# Redesigning a minibinder for an S24/S26 family peptidase

The target is an S24/S26 family peptidase from a Prevotellaceae bacterium.

Target sequence: MQHHIIEVTNAAFIPHVRNLIEEGRTVRFRAMGWSMRPMIEHARDEVLLGGYGEEIPQRYDVVLAEVGKGHYVLHRIMQIDGDHYTLQGDGNACGVEHCTRTDIIAKAIAFYRKGKAEPLYTNSRTWRYYSRTWVALLPMRRILLALYRRWLRLFPA

Starting binder: ETIYFPNLTSEVLEKAMKFVREYEAELSKDEDVEMGLGGEYNPEKNVWYIYFYFYRRKKNDEGVEVYEEIDASASFTEEEIRSQ

A model of the two together, with the target as the first chain:
Amino acid sequence: MQHHIIEVTNAAFIPHVRNLIEEGRTVRFRAMGWSMRPMIEHARDEVLLGGYGEEIPQRYDVVLAEVGKGHYVLHRIMQIDGDHYTLQGDGNACGVEHCTRTDIIAKAIAFYRKGKAEPLYTNSRTWRYYSRTWVALLPMRRILLALYRRWLRLFPA
Amino acid sequence: ETIYFPNLTSEVLEKAMKFVREYEAELSKDEDVEMGLGGEYNPEKNVWYIYFYFYRRKKNDEGVEVYEEIDASASFTEEEIRSQ
């Protein structure tokens, strides 16, 4: 499928993203960065974002959020305390971010990975098991990611 | 394959959104079709590269709601966008 590409700034674009999400529509982005490894790879995979509607964000959800002035992350909710959310990228061993509910723009509902015929939906059993397991392995994450990077050198994706 | 519209403004984006929404309304007369927005963030330039697509919601074999992108082209050119 051929698309016409438009180049826009964050200031022009993000309000439209919020409006579309609030209308119940989806937004599809190419994942940029290594912060959602090991499952999601930089500049290769895409994420489908949608709104919560009347639902409430839950722990383990992956969300697009503004965590600083004009700074956006696609990271996992690690902890919720009232209106305070702690986020961490799956590829980050120790760094976290903080935001409020209004800073959360959208939730990830599917990932499109190179070489996979079907999308990986975030409401699937596979994704739920992966999410909980990877979070549980947080104390060992630095080691696991280092081994994964060595594996990628031997078996390039 | 990639077409850039340099020096785009929020006005051009607004006109493109309007055009695509009108096209969505035309497609929806006979099908349950919705418009979506796709994009790629370039952190070095701090800009987005965006495009529009169309999809329908359906359930897969597990009863899970999925999104199927359809082959419906929203054809517009930079000239069409700017002239609106």

Every structure and binding outcome here is a computer prediction, not a measurement.

## 1. Positions 48, 49 and 53

The first candidate has aspartate in place of Trp48, asparagine in place of Tyr49 and threonine in place of Tyr53. On the target, Trp48 rests against Val8, Asn10, Phe13 and Phe29, Tyr49 against Ile5 and Glu7, and Tyr53 hydrogen-bonds to Thr26. Will the modelled binder engage more strongly?

No, it is predicted to engage less strongly, and no reliable pose emerges. Shrinking three aromatic side chains probably removes too much contact surface.

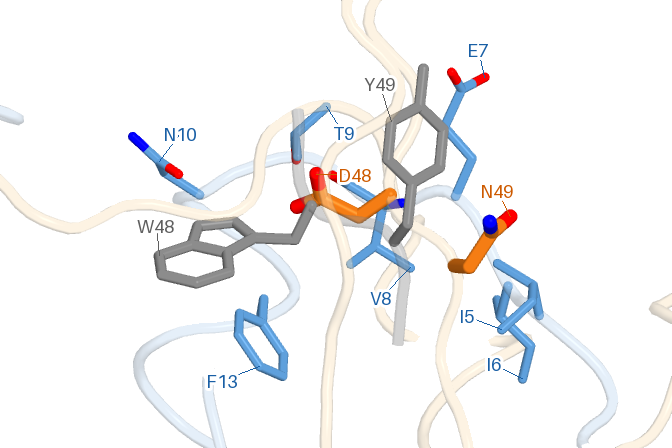
Aspartate 48 and asparagine 49 laid onto the earlier pose near target Ile5 to Asn10 and Phe13, with old side chains gray, new ones orange and target residues blue. Dashes in these pictures mark polar contacts in a single prediction; only those that persist from model to model count as bonds in the text.

## 2. Positions 3, 50 and 73

Does it damage the interface to put lysine in place of Ile3, valine in place of Ile50 and glutamine in place of Ser73? Ile3 grazes the target's His4 and Ile5, strand residue Ile50 meets its Ile6, Val8 and Phe13, and Ser73 has no steady partner.

No, predicted binding benefits, making this the best design so far. Lys3 pairs its backbone with target His3 and Ile5, Gln73 hydrogen-bonds to His3 and His4, and Val50 keeps Phe13. Binder Phe5 also gains backbone bonds, so a firmer hold on the target's N-terminal stretch may be responsible.

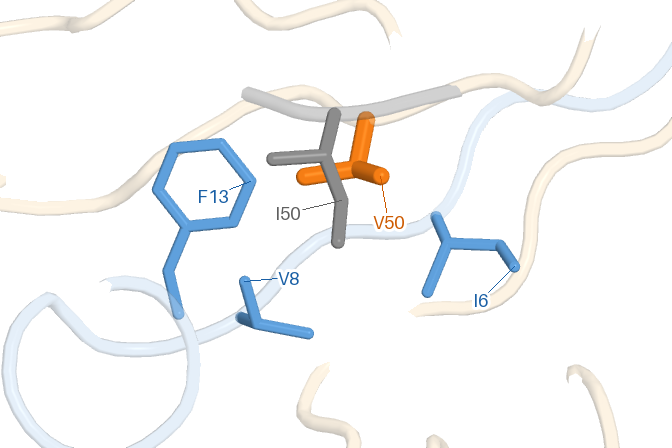
Valine in place of Ile50, beside target Ile6, Val8 and Phe13.

## 3. Positions 1, 3, 53 and 74

Next come tyrosine in place of Glu1, histidine in place of Lys3, phenylalanine in place of Tyr53 and glutamate in place of Ala74. Glu1, Lys3 and Ala74 all touch the target's His4, while Tyr53 bonds to its Thr26. What is the expected outcome?

Binding is predicted to diminish. Tyr1 reaches target Gln2, Glu74 bonds to His4, and position 3 keeps its backbone pairing. Phe53 loses the Thr26 bonds and a few contacts elsewhere lapse, but no single cause stands out.

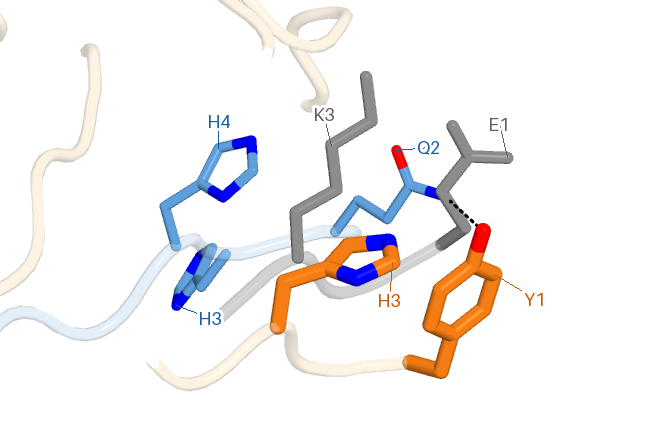
Histidine 3 and tyrosine 1 beside target Gln2, His3 and His4.

## 4. Positions 40, 64 and 71

How is the bound state affected by serine in place of Glu40, serine in place of Val64 and glutamate in place of Asp71? Glu40 forms a salt bridge with the target's Arg30, Val64 skims its Asn123, and Asp71 leans on its Met1.

The modelled bound state is essentially unaltered, and the swaps are not kept. Ser40 gives up the salt bridge while the other two contacts persist, suggesting that the bridge contributes little.

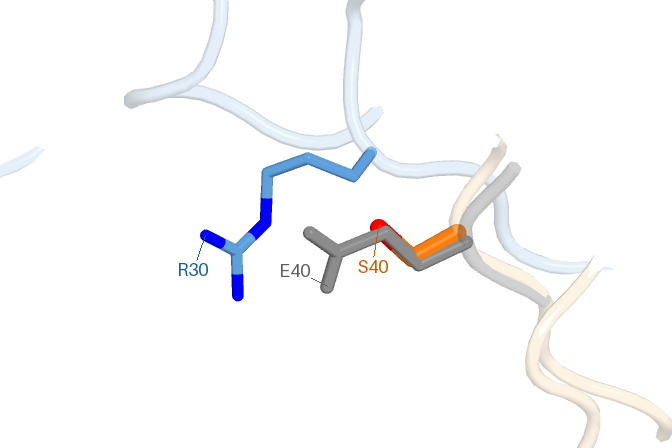
Serine in place of Glu40, near target Arg30.

## 5. Positions 38, 40 and 64

Will histidine in place of Gly38, glutamine in place of Glu40 and isoleucine in place of Val64 strengthen predicted engagement? These strand residues lie by the target's Arg28, Arg30 and Asn123 respectively, with only Glu40 making firm contact.

Yes, stronger binding is predicted, and all three carry forward. His38 lies against target Arg28 and hydrogen-bonds to Glu46, Gln40 stays against Arg30, and Ile64 reaches Ser124. The added surface may outweigh the lost salt bridges to Arg30 and, from binder Glu69, to Arg28.

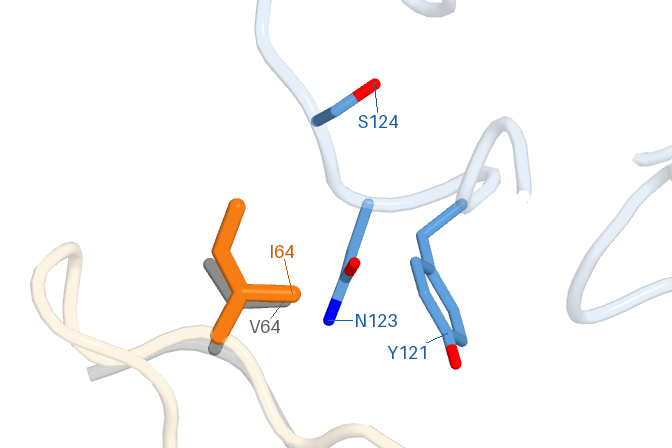
Isoleucine in place of Val64, beside target Tyr121, Asn123 and Ser124.

## 6. Positions 37, 47, 73 and 76

This candidate has glycine in place of Leu37, glutamate in place of Val47, phenylalanine in place of Gln73 and tyrosine in place of Phe76. Strand residue Leu37 nestles against the target's Phe13, Leu20 and Val27. Val47 touches its Glu7, Gln73 its His3 and His4, and Phe76 its His4. Is the interface harmed?

Yes, predicted binding suffers badly, with no dependable pose. Glycine would vacate a hydrophobic patch and Glu47 would face a like charge, though any of the four could contribute.

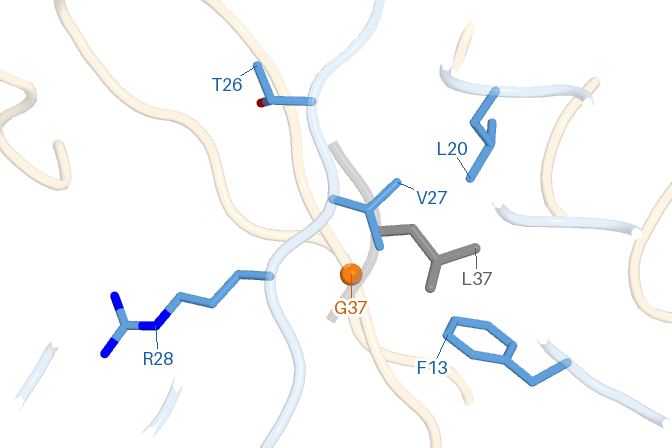
Glycine in place of Leu37, near target Phe13, Leu20 and Thr26 to Arg28.

## 7. Positions 21, 43 and 64

What should we expect from isoleucine in place of Arg21, glutamate in place of Pro43 and histidine in place of Ile64? Arg21, on the binder's helix, forms a salt bridge with target Glu23. Pro43 touches the target's Met32, and Ile64 its Ser124.

The prediction is weaker binding. Ile21 cannot form the bridge, Glu43 finds no steady partner, and His64 only brushes the target. These separate losses plausibly add up.

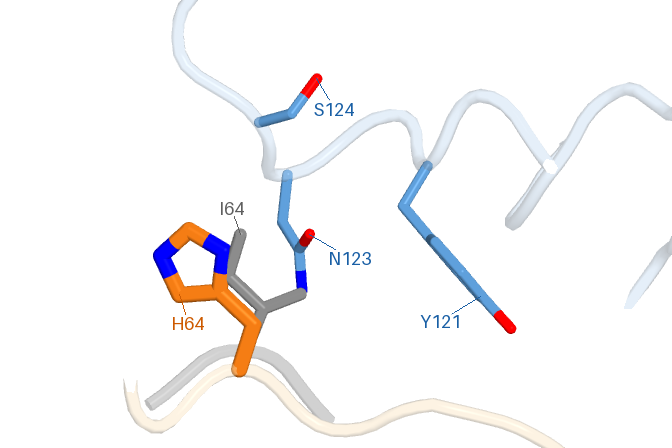
Histidine in place of Ile64, near target Tyr121, Asn123 and Ser124.

## 8. Positions 1, 14, 37 and 74

Now take leucine in place of Glu1, aspartate in place of Glu14, tyrosine in place of Leu37 and isoleucine in place of Ala74. Leu37 sits against the target's Phe13, Leu20 and Val27, while the others hardly reach it. What happens to the bound state?

It is predicted to be severely destabilised, and the binder cannot be placed with confidence. Tyr37 is the natural suspect, since its large ring and hydroxyl may not fit a site that suits leucine.

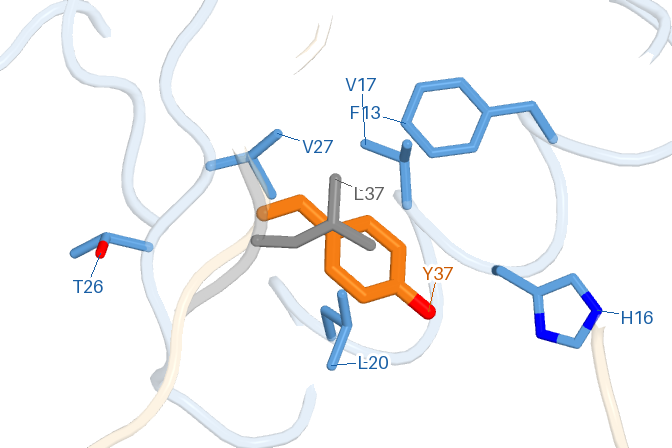
Tyrosine in place of Leu37, among target Phe13, His16, Val17, Leu20 and Val27.

## 9. Positions 1, 7, 45 and 53

Will the modelled binder hold more tightly with serine in place of Glu1, glutamine in place of Asn7, arginine in place of Lys45 and methionine in place of Tyr53? Glu1 skims the target's Gln2, loop residues Asn7 and Lys45 both bond to its Glu7, and Tyr53 to its Thr26.

No, the predicted hold is weaker. Arg45 preserves the salt bridge and Ser1 remains peripheral, but Gln7 and Met53 lose their bonds. Binder Phe5 and Leu13 also leave target Ile6, so loosening along that strand may be the cause.

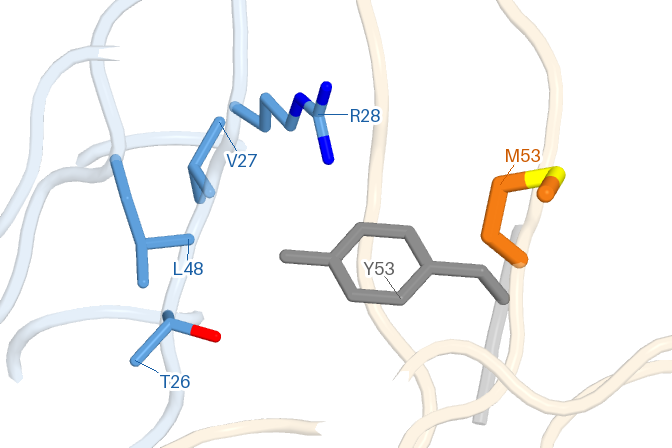
Methionine in place of Tyr53, near target Thr26 to Arg28 and Leu48.

## 10. Positions 6, 57 and 69

Does the interface suffer with asparagine in place of Pro6, leucine in place of Arg57 and glycine in place of Glu69? Arg57 hydrogen-bonds to the backbone of target Gly24. Pro6 only grazes the target's Glu7, and Glu69 its Met1 and His3.

Yes, predicted binding falls sharply, leaving no trustworthy pose. Such sparse contacts hardly explain it. Removing a proline and putting glycine in a strand might unsettle the binder's own fold.

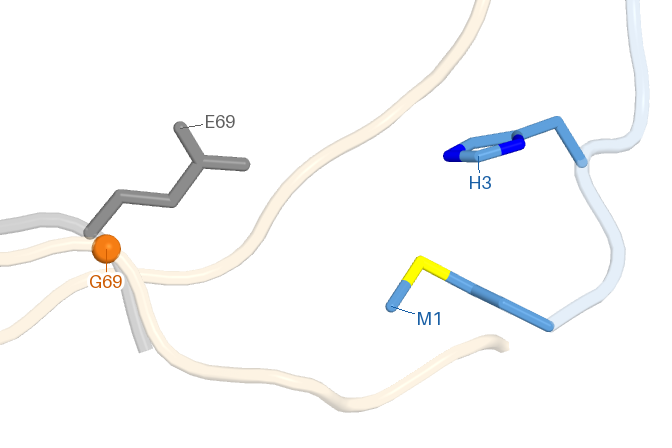
Glycine in place of Glu69, near target Met1 and His3.

## 11. Positions 16, 24 and 47

What is the likely result of isoleucine in place of Ala16, glutamine in place of Glu24 and arginine in place of Val47? On the helix, Ala16 skims the target's Ile6 and Glu24 forms a salt bridge with its Arg25. Val47 touches its Glu7.

Reduced binding is expected. Ile16 meets target Ile6 and Arg47 adds Thr9, but Gln24 forfeits the bridge. Binder Phe5 and Leu13 also lose Ile6, perhaps crowded out by the larger residue 16.

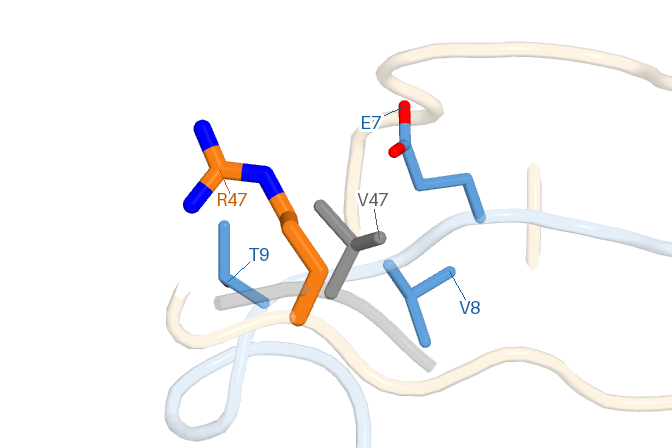
Arginine in place of Val47, beside target Glu7, Val8 and Thr9.

## 12. Positions 3, 24 and 51

How does the complex respond to glutamate in place of Lys3, tyrosine in place of Glu24 and asparagine in place of Tyr51? Lys3 lies along the target's His4 and Ile5, Glu24 pairs with its Arg25, and Tyr51 covers its His3 and Ile5.

The modelled complex is greatly destabilised. Glu3 still makes backbone bonds but slips off target His4, Tyr24 has no steady partner, and Asn51 loses both of tyrosine's contacts. Backbone pairing apparently cannot make up for these side chains.

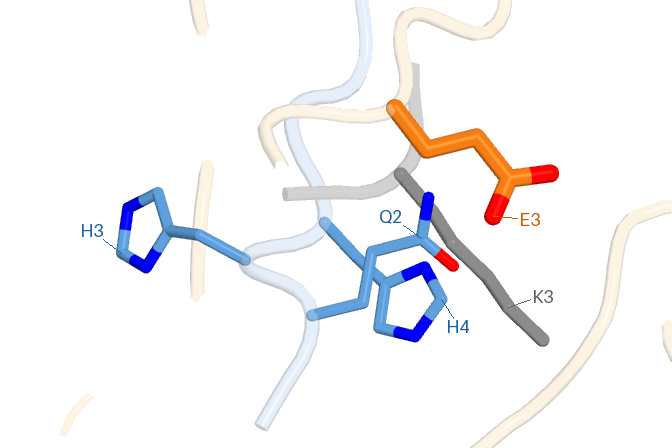
Glutamate in place of Lys3, beside target Gln2, His3 and His4.

## 13. Positions 39, 50, 73 and 75

Here we have alanine in place of Gly39, isoleucine in place of Val50, leucine in place of Gln73 and lysine in place of Ser75. Gly39 pairs its backbone with the target's Arg28 and Arg30, Val50 touches its Phe13, Gln73 bonds to its His3 and His4, and Ser75 brushes His4. Will computed engagement strengthen?

No, it is predicted to be far weaker, without a credible pose. The starting design accommodates Ile50, so likelier causes are a methyl group crowding the strand pairing at 39 or the loss of glutamine's polar tip at 73.

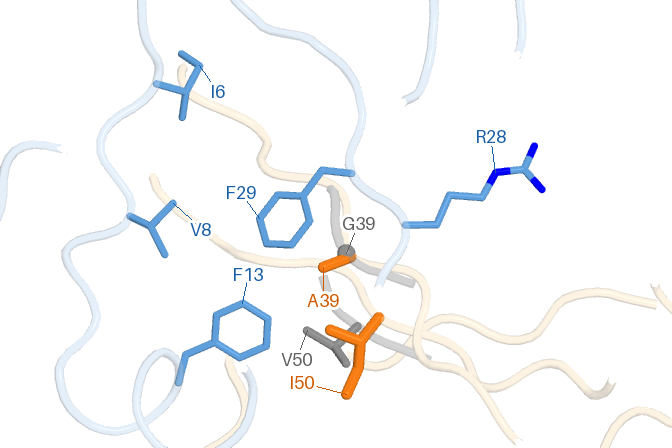
Alanine 39 and isoleucine 50 near target Ile6, Val8, Phe13, Arg28 and Phe29.

## 14. Positions 7, 35 and 73

Is there a cost to alanine in place of Asn7, leucine in place of Met35 and asparagine in place of Gln73? These loop residues contact the target's Glu7, Leu20, and His3 and His4, respectively.

Yes, predicted binding suffers heavily. Ala7 keeps only one of its bonds, Leu35 loses contact, and Asn73 touches target Met1 instead of the histidines, perhaps being too short. Binder Leu8 and Leu37 also lose backbone bonds, suggesting a wider shift.

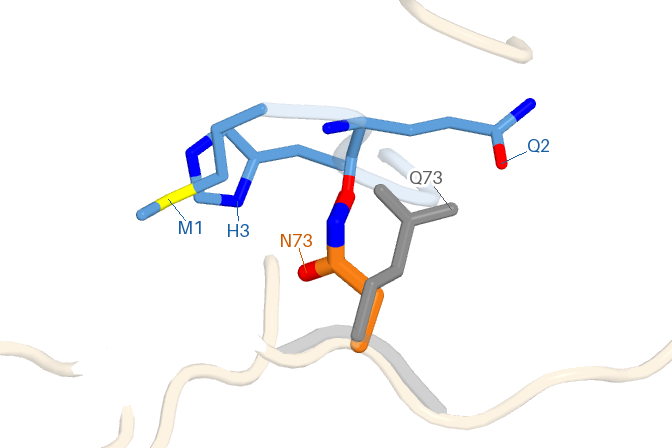
Asparagine in place of Gln73 near target Met1, Gln2 and His3, with the old binder laid onto the new pose.

## 15. Positions 5, 14 and 76

What follows from arginine in place of Phe5, lysine in place of Glu14 and alanine in place of Phe76? Phe5 pairs with the target's first strand and touches its His4 and Ile6. Phe76 also meets His4, while Glu14 grazes target His16.

Much weaker binding is predicted, and no convincing pose appears. Losing both rings likely strips the hydrophobic cover from this stretch of the target, and may weaken the binder's core too.

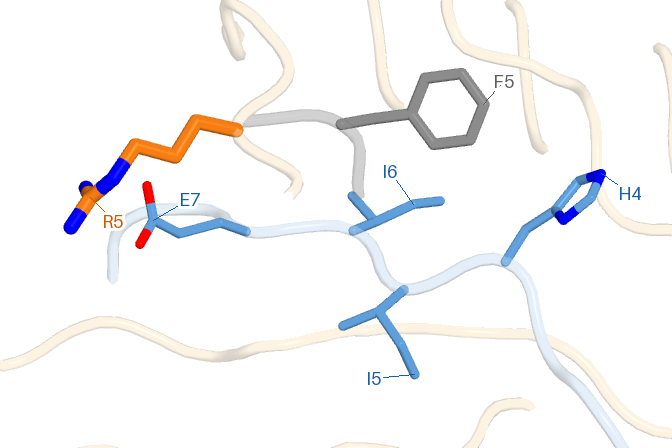
Arginine in place of Phe5, laid onto the earlier pose beside target His4 to Glu7.

## 16. Position 53

How does proline in place of Tyr53, on its own, affect the bound state? The tyrosine sits in a loop and hydrogen-bonds to the target's Thr26.

The bound state is predicted to be stabilised, giving a new best design so far. Pro53 makes no steady target contact, so the tyrosine's bond appears dispensable. Binder Phe76 gains a backbone bond to target His4 and a contact with Ile6, while a few other contacts lapse. Proline may favor a helpful loop shape that phenylalanine or methionine would not impose.

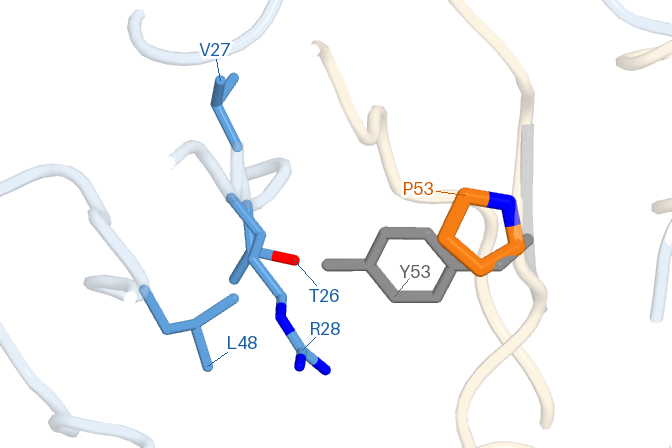
Proline in place of Tyr53, near target Thr26 to Arg28 and Leu48.

## 17. Positions 1, 52 and 76

Will arginine in place of Glu1, alanine in place of Phe52 and leucine in place of Phe76 tighten the modelled complex? Glu1 only skims the target's Gln2, but both phenylalanines press against its Ile6, and Phe76 also meets its His4.

No, predicted binding is far weaker, with no pose to rely on. The smaller side chains probably leave a gap around Ile6.

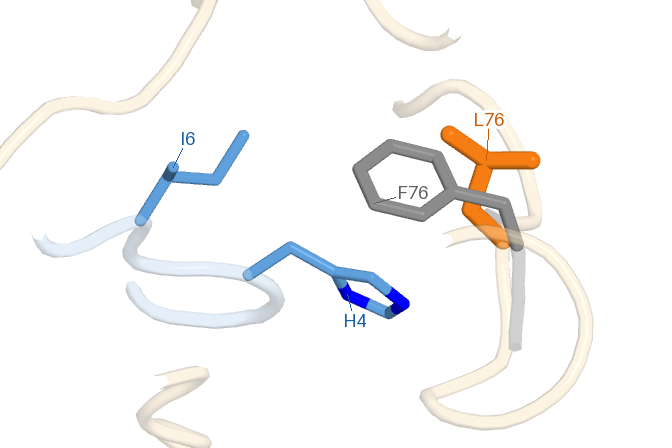
Leucine in place of Phe76, laid onto the earlier pose beside target His4 and Ile6.

## 18. Positions 12, 17, 21 and 70

Is the interface damaged by aspartate in place of Val12, threonine in place of Met17, lysine in place of Arg21 and valine in place of Ile70? Met17 rests on the target's His16 and Leu20, and Arg21 pairs with its Glu23. Val12 has no steady partner, and Ile70 brushes target Met1.

No, predicted binding benefits, and all four are kept. Thr17 hydrogen-bonds to target His16, Lys21 preserves the salt bridge, and Asp12 and Val70 add no contacts. The new bond may help, as may backbone bonds regained by binder Asn7 and Met35.

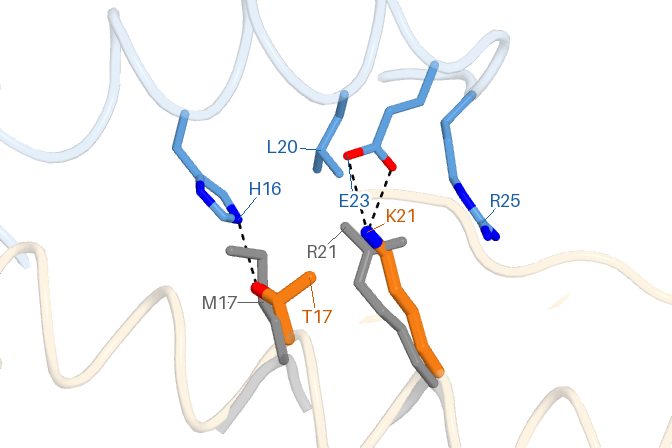
Lysine 21 and threonine 17 beside target His16, Leu20, Glu23 and Arg25.

## What this target wants

The best design overall combines the swaps from candidates 2, 5, 16 and 18, and is predicted to bind far better than the start.

Final binder: ETKYFPNLTSEDLEKATKFVKEYEAELSKDEDVEMGLHGQYNPEKNVWYVYFPFYRRKKNDEGIEVYEEVDAQASFTEEEIRSQ

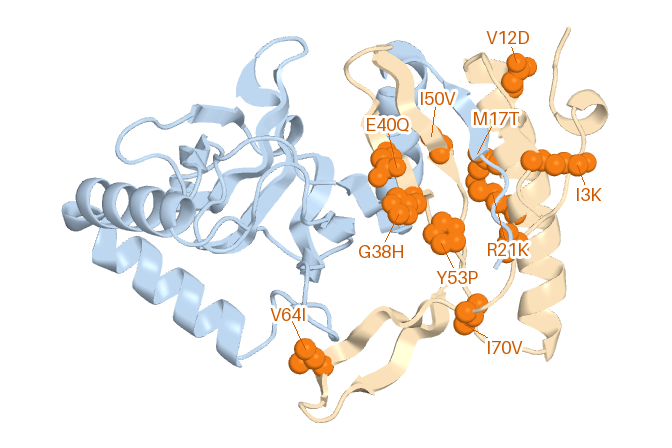
The whole final complex, with the target pale blue, the binder pale orange and side chains that differ from the start as orange spheres.

The predictions favor backbone pairing along two target segments: binder residues 3 to 8, 48 and 50 with the target's Ile5 to Val8, and residues 37 and 39 with its Thr26 to Arg28. Around these, they favor aromatic rings at binder positions 5, 48, 49, 51, 52 and 76, leucine at 37 against the target's Phe13, Leu20 and Val27, and glycine at 39.

At the edges, the favored binder has Gln73 reaching target His3, Thr17 bonding to His16, a positive residue at 21 for Glu23 and a negative one at 24 for Arg25. Lys3, His38, Val50 and Ile64 also belong to improved candidates, though only Pro53 shows a predicted gain in isolation. The salt bridge to target Arg30 looks optional.

The predictions disfavor shrinking the aromatic cover around target Ile6, putting glycine or tyrosine at 37, replacing Gln73 with a shorter or nonpolar residue, and removing the helix's salt bridges. Each of those changes comes bundled with others, so the individual blame remains an inference.